Target, a helix-turn-helix type 3 domain protein from Candidatus Magnetomorum sp. HK-1: MTSAQIQYELKRKGVSQKDIAKRCDVSATTISKVINHSMISHRIMKAIANAIDKDYKSVFSDYYENSV

Starting nanobody: QVQLQESGGGLVQAGGSLRLSCAASGRALSLYVIGWFRQAPGKEREFVAAIDWLLGDTKYVDSVKGRFTISRDNSKNTVYLEMNSLKPEDTAVYYCGAIRDPYRPLDYPSGYDYWGQGTQVTVSS

This is the structural model for those sequences.
Amino acid sequence: MTSAQIQYELKRKGVSQKDIAKRCDVSATTISKVINHSMISHRIMKAIANAIDKDYKSVFSDYYENSV
Amino acid sequence: QVQLQESGGGLVQAGGSLRLSCAASGRALSLYVIGWFRQAPGKEREFVAAIDWLLGDTKYVDSVKGRFTISRDNSKNTVYLEMNSLKPEDTAVYYCGAIRDPYRPLDYPSGYDYWGQGTQVTVSS
């Protein structure tokens, strides 16, 4: 998914990037970097995907590639 | 403000299985830790299992490990407790609770802000 698509889904679910940052114990900047594909973090990618009710490998498919 | 409703309780024989549901309304559960607790007559409400919705982390009390599984379904805004190999000692009213604050202890009832009404589970021997 693109950064814009991820941000739209977060807004629809009523979850802010600050909410995710607090739960992950990181800065809001770190969440923004992962959403914008500027940083790789498996733990944060999973948290973002869970917040929008999607599979993290689908949300971040450009990074994960099919596992075959 | 989230409202919680437990269901799926009932009478089952020892060795049997039940699946409890904790359905939420009013708010999406994605920011909450959801916990299952149980209370037998004359006893304190005790921890059974919890799931951190956002992080996917789970915790179980030792006495239910390998028998109980906590899971979630975002599309239904529901958390499940799948109970297998049930024992008479598992007989209790089961409550689901929710907390938003990640710094509160998830395995103590005092950490939880919201509670359901409870569902009775009775395991006959």

The site spans the target's helical residues Lys11 to Lys13, Asp19, Ile20, Lys22 to Cys24, Ala47, Asn50 and Ala51, plus loop residues Gly14, Val15 and Asp53. Numbering runs sequentially along each chain, without an antibody scheme. Every structure and binding effect here is computed, not measured. Swapped residues are the binder's, their partners are the target's, and each variant is built on the baseline, the best design so far.

The first variant combines Ala28→Glu, Leu31→Phe and Val33→Tyr in CDR1 with Trp53→Tyr in CDR2. Leu31 rests on Val15 and Asp19 and makes a backbone hydrogen bond to Arg23; Ala28, Val33 and Trp53 graze Lys13, Arg23 and Asn50, respectively. Predicted affinity falls. No reliable pose emerges, so no single swap can be blamed.

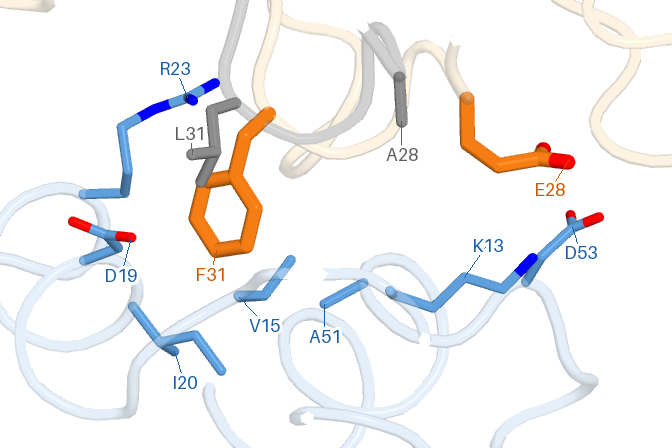
Leu31→Phe and Ala28→Glu near target Lys13, Val15, Asp19 and Arg23, with old side chains gray, new ones orange and target residues blue. Here and below, any dashes link polar atoms that lie close in one sampled model; a bond that most other predictions lack is treated as absent in the text.

Leu55→His changes a CDR2 residue skimming Arg23, Cys24, Ala47 and Asn50, while Arg100→Leu replaces CDR3's salt bridge partner for Asp19. If both are introduced, binding is expected to weaken. The pose is uncertain, though leucine certainly cannot supply that charge pair.

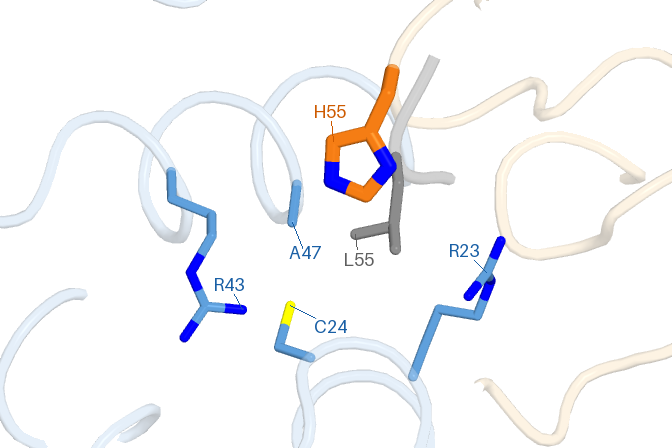
Leu55→His beside target Arg23, Cys24 and Ala47.

Leu55→Val shortens the same side chain, and Tyr103→Leu replaces a CDR3 ring that brushes Lys22. The binder is now predicted to bind less readily. With no dependable pose, the cause stays open.

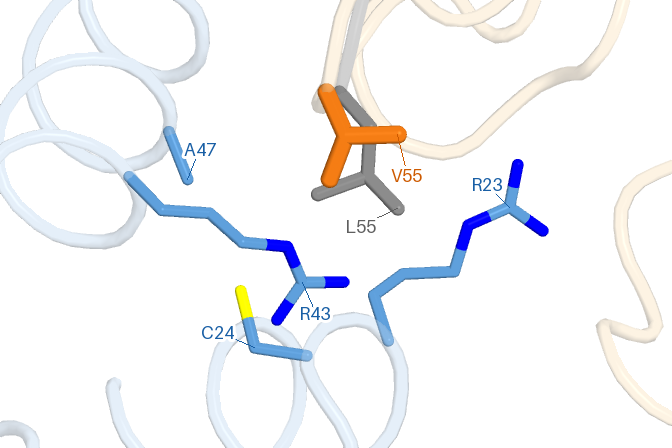
Leu55→Val beside target Arg23, Cys24 and Ala47.

Next come Leu31→His, Leu54→Tyr, Gly56→Leu and Pro102→Trp. Leu31 covers Val15 and Asp19; Leu54 lies against Arg23, Ala47 and Ala51, with a backbone hydrogen bond to Asn50; Gly56 grazes Asn50; Pro102 leans on Lys22 and Arg23. With these applied, modelled binding is reduced. The complex is not convincingly placed, and so much added bulk may crowd the interface.

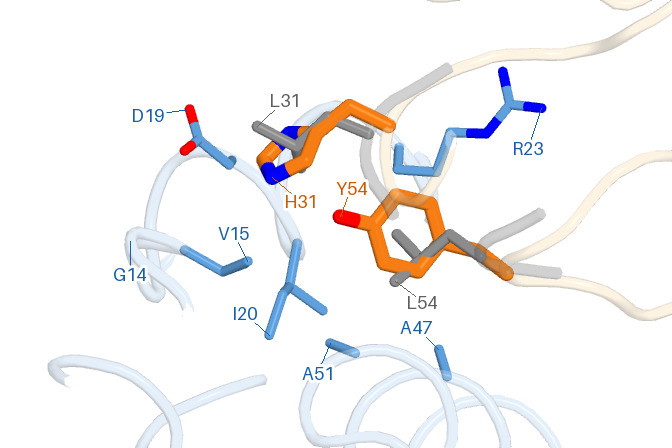
Leu54→Tyr and Leu31→His near target Val15, Asp19, Arg23, Ala47 and Ala51.

Leu106→Pro alters a CDR3 position with no lasting target contact. This variant is predicted to be about as good a binder as the baseline, and is not kept. Proline also stays clear of the target, although binder Ala28 gains a main-chain hydrogen bond with Lys13.

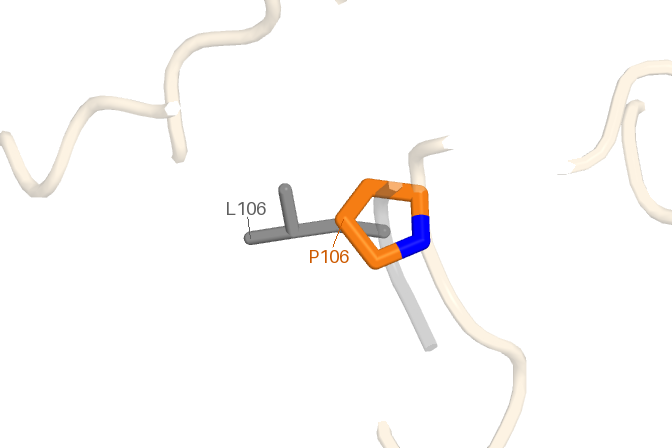
Leu106→Pro, with no target residue close enough to draw.

Ser30→Asp, Leu31→Pro, Asp52→His and Arg100→Tyr arrive together. Ser30 sits against Ala51, Leu31 against Val15 and Asp19, and Asp52 and Arg100 form salt bridges with Arg23 and Asp19. The set is predicted to impair binding. No trustworthy pose remains, plausibly because charge pairing and CDR1 packing are disturbed at once.

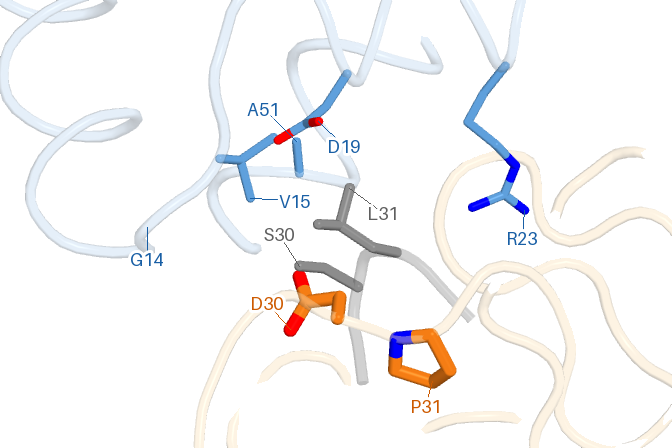
Ser30→Asp and Leu31→Pro, laid onto the earlier pose near target Val15, Asp19, Arg23 and Ala51.

Tyr103→Asp replaces the ring brushing Lys22, and Pro105→Arg a proline with no regular partner. Computed affinity rises, making this the baseline. Neither new side chain holds a steady contact, while the Ala28 bond to Lys13 appears again. An acid near Lys22 may help, or the loop may settle differently; the swaps are not separated.

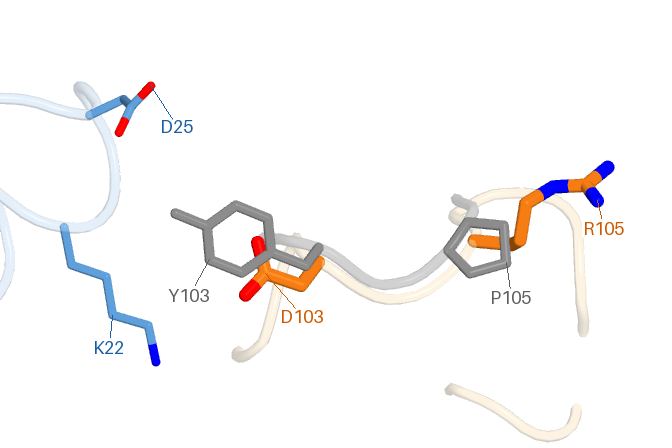
Tyr103→Asp and Pro105→Arg near target Lys22 and Asp25.

Trp53→Leu trims a residue lightly touching the target's Asn50 and Asp53. With it introduced, binding is expected to improve, and the swap is carried forward. Leucine only grazes Asn50, so added contact is no explanation; perhaps it fits this edge more easily than the bulky indole.

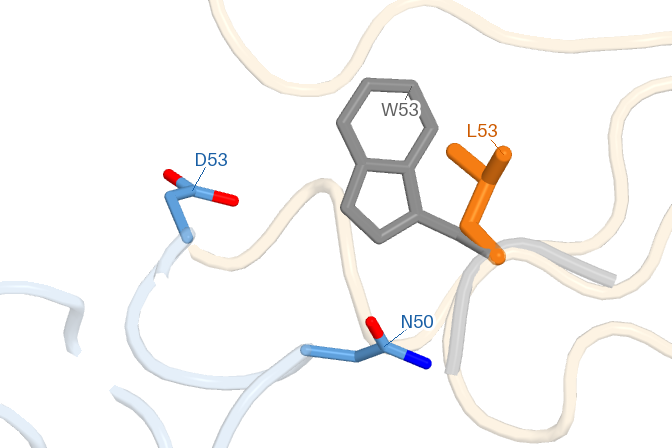
Trp53→Leu beside target Asn50 and Asp53.

Ala28→Met, Leu31→Lys, Tyr32→His and Leu53→Thr follow. Ala28 bonds to the Lys13 backbone, Leu31 covers Val15 and Asp19, and Tyr32 and Leu53 skim Arg23 and Asn50. The binder is now predicted to bind far less readily. The pose is unresolved; lysine's charge may sit badly against Val15, but it is not tested alone.

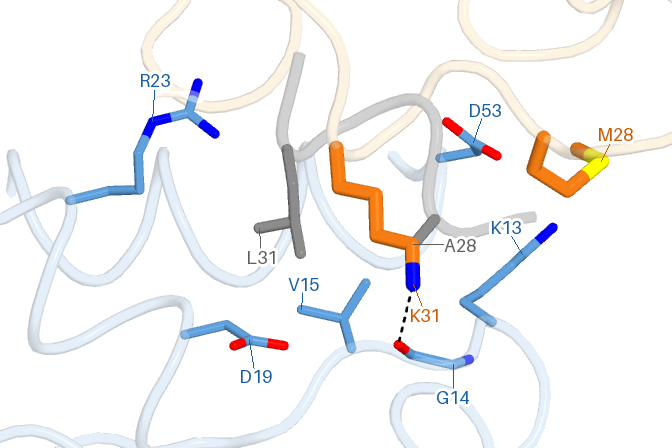
Leu31→Lys and Ala28→Met near target Lys13, Val15, Asp19 and Arg23.

Pro102→Phe changes a residue resting on Arg23, and Tyr108→Arg one without a stable contact. With both applied, modelled binding is maintained, and the baseline stands. Phenylalanine also lies on Arg23 and Arg108 finds no partner, suggesting that either ring serves at 102.

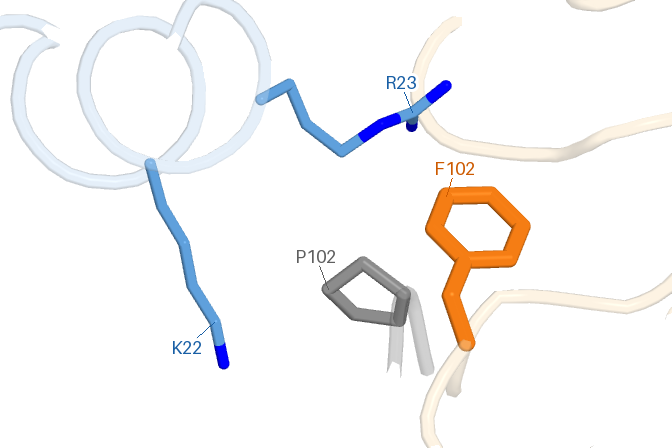
Pro102→Phe beside target Lys22 and Arg23.

Asp52→Ser, alone, replaces the acid paired with Arg23. The variant is a worse predicted binder than the baseline. Serine makes no steady contact, and a new backbone hydrogen bond from binder Arg100 to Arg23 apparently does not repay the salt bridge in this setting.

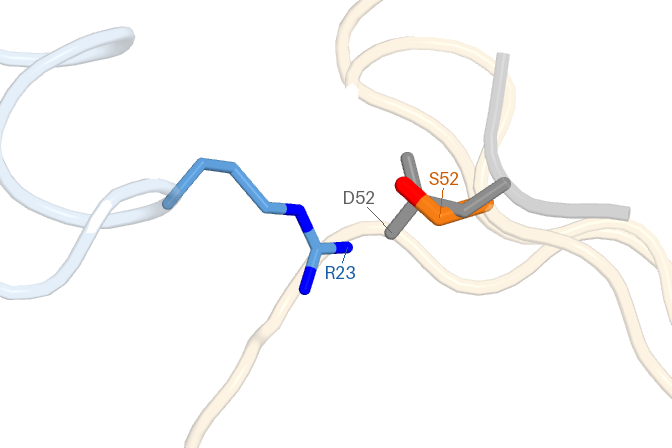
Asp52→Ser beside target Arg23.

Leu55→Met changes the leucine skimming Arg23, Cys24 and Ala47. It is predicted to make little difference to binding, and is not kept. Flexible methionine settles against Arg23 and Cys24, and binder Ser30 hydrogen-bonds to the Ala51 backbone, yet these contacts bring no clear gain.

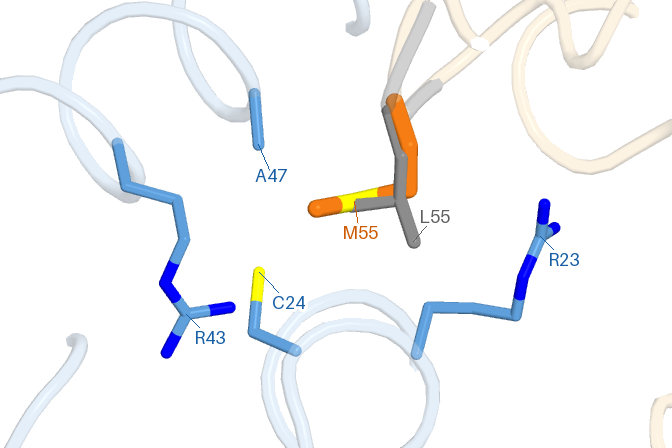
Leu55→Met beside target Arg23, Cys24 and Ala47.

Asp52→Ser and Leu106→Pro return with Val33→Thr and Gly111→Ala. Asp52 pairs with Arg23, Val33 grazes it, and the other two have no steady partner. Predicted affinity rises, and all four join the baseline. None of the new residues holds a contact. Instead, binder Leu31 now also lies against Arg23, Arg100 makes its backbone bond to Arg23 despite their like charges, and Ser30 eases off Ala51. Since Ser52 alone hurts and Pro106 was neutral earlier, the gain probably depends on the combination, perhaps through loop shape.

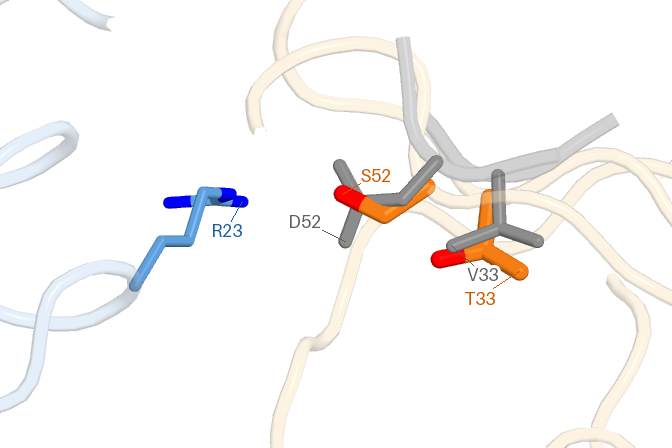
Asp52→Ser and Val33→Thr beside target Arg23.

Ala28→Pro, Leu31→Val, Leu55→Ile and Asp101→Leu come next. Leu31 nestles among Val15, Asp19 and Arg23; the lighter contacts are Ala28 with Lys13 through Val15, Leu55 with Arg23, Cys24 and Ala47, and Asp101 with Lys22. If these are introduced, binding is expected to weaken sharply. No credible pose results; valine may be too short to replace Leu31, though any swap could contribute.

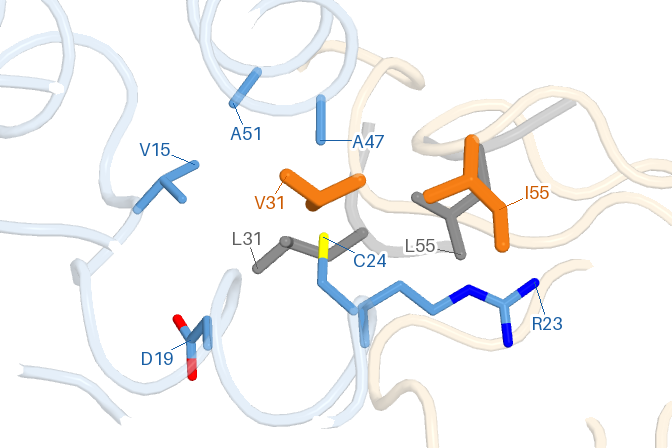
Leu31→Val and Leu55→Ile near target Val15, Asp19, Arg23, Cys24 and Ala47.

Ser30→Asp now appears alone, where serine brushes Val15, Asn50 and Ala51. The binder is predicted to bind much less readily, and the pose becomes unreliable. A carboxylate probably pays heavily for shedding water beside this uncharged patch, which could also help explain the earlier loss with Asp30.

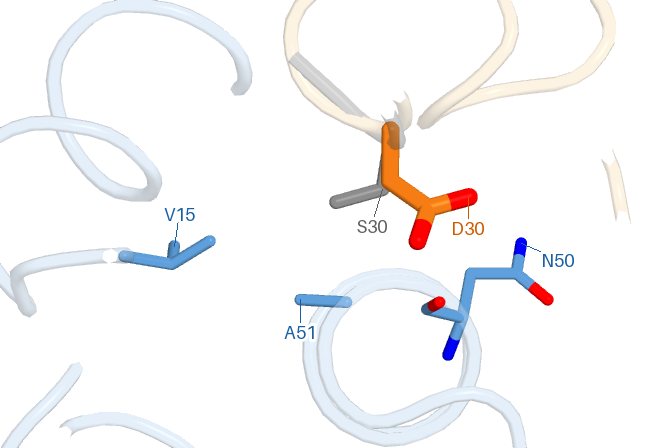
Ser30→Asp beside target Val15, Asn50 and Ala51.

Leu31→Phe and Leu53→Tyr put rings in place of the leucine among Val15, Asp19 and Arg23 and the one grazing Asn50. With both applied, modelled binding is greatly reduced. There is no firm pose to inspect, but rigid aromatics may fit poorly at either position.

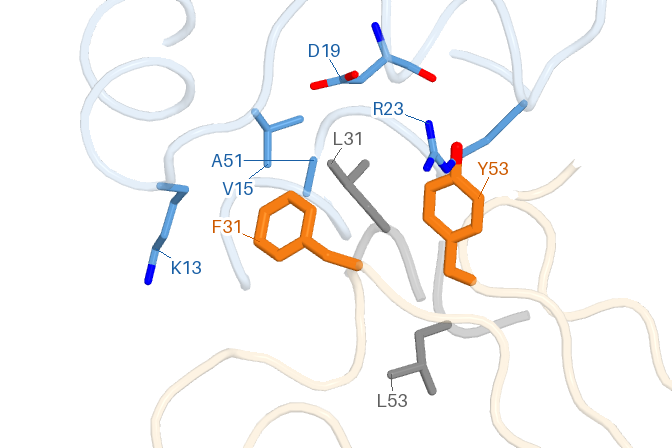
Leu31→Phe and Leu53→Tyr, laid onto the earlier pose near target Val15, Asp19, Arg23 and Ala51.

Leu29→Ile and Pro106→Trp, at positions lacking steady contacts, accompany Leu53→Trp and Asp101→Asn, where the old residues skim Asn50 and Lys22. This is a worse predicted binder than the baseline. Trp53 still grazes Asn50 and Asn101 loses Lys22, while binder Arg27 settles on Lys13 and binder Asn74 hydrogen-bonds to Asn50. Restoring tryptophan may undo the earlier gain, though it is not isolated here.

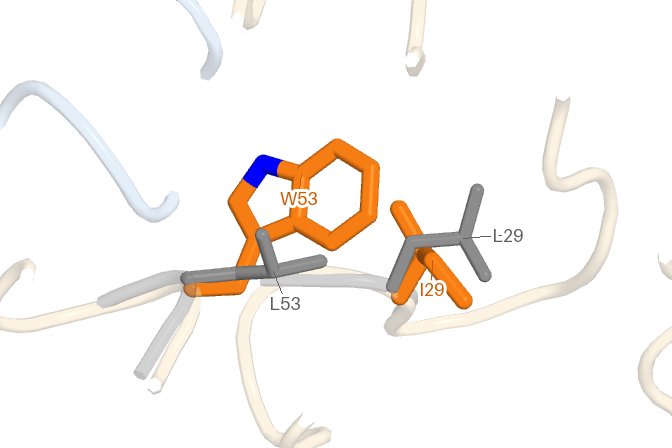
Leu53→Trp and Leu29→Ile, with no target residue close enough to draw.

The best design carries Val33→Thr, Asp52→Ser, Trp53→Leu, Tyr103→Asp, Pro105→Arg, Leu106→Pro and Gly111→Ala. It is predicted to bind far better than the start, with a confidently modelled interface.

Final nanobody: QVQLQESGGGLVQAGGSLRLSCAASGRALSLYTIGWFRQAPGKEREFVAAISLLLGDTKYVDSVKGRFTISRDNSKNTVYLEMNSLKPEDTAVYYCGAIRDPDRRPDYPSAYDYWGQGTQVTVSS

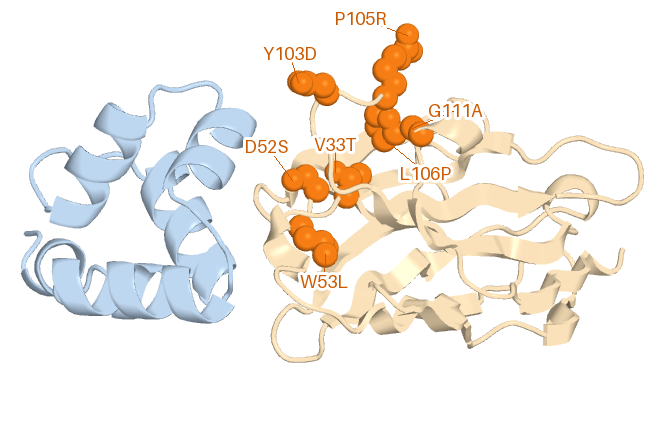
The final complex, with the target pale blue, the binder pale orange and side chains differing from the start as orange spheres.

The predictions favor a binder gathered around target Arg23. Leu31 covers it along with Val15 and Asp19, and Leu54 along with Ile20, Ala47 and Ala51, their backbones bonding to Arg23 and Asn50, respectively. Both are best left as leucine, though neither is swapped alone. In CDR3, Arg100 makes a backbone bond to Arg23, and position 102 offers it a nonpolar ring, proline or phenylalanine. At the edges of the final model, Asp103 forms a salt bridge with Lys22, and Arg27 hydrogen-bonds to the target's Arg12 backbone.

The models also prefer small, neutral serine at 30, leucine over tryptophan at 53, and leucine or methionine at 55. They argue against an acid at 30, against changing several central contacts at once, and against giving up Asp52's salt bridge without accompanying swaps.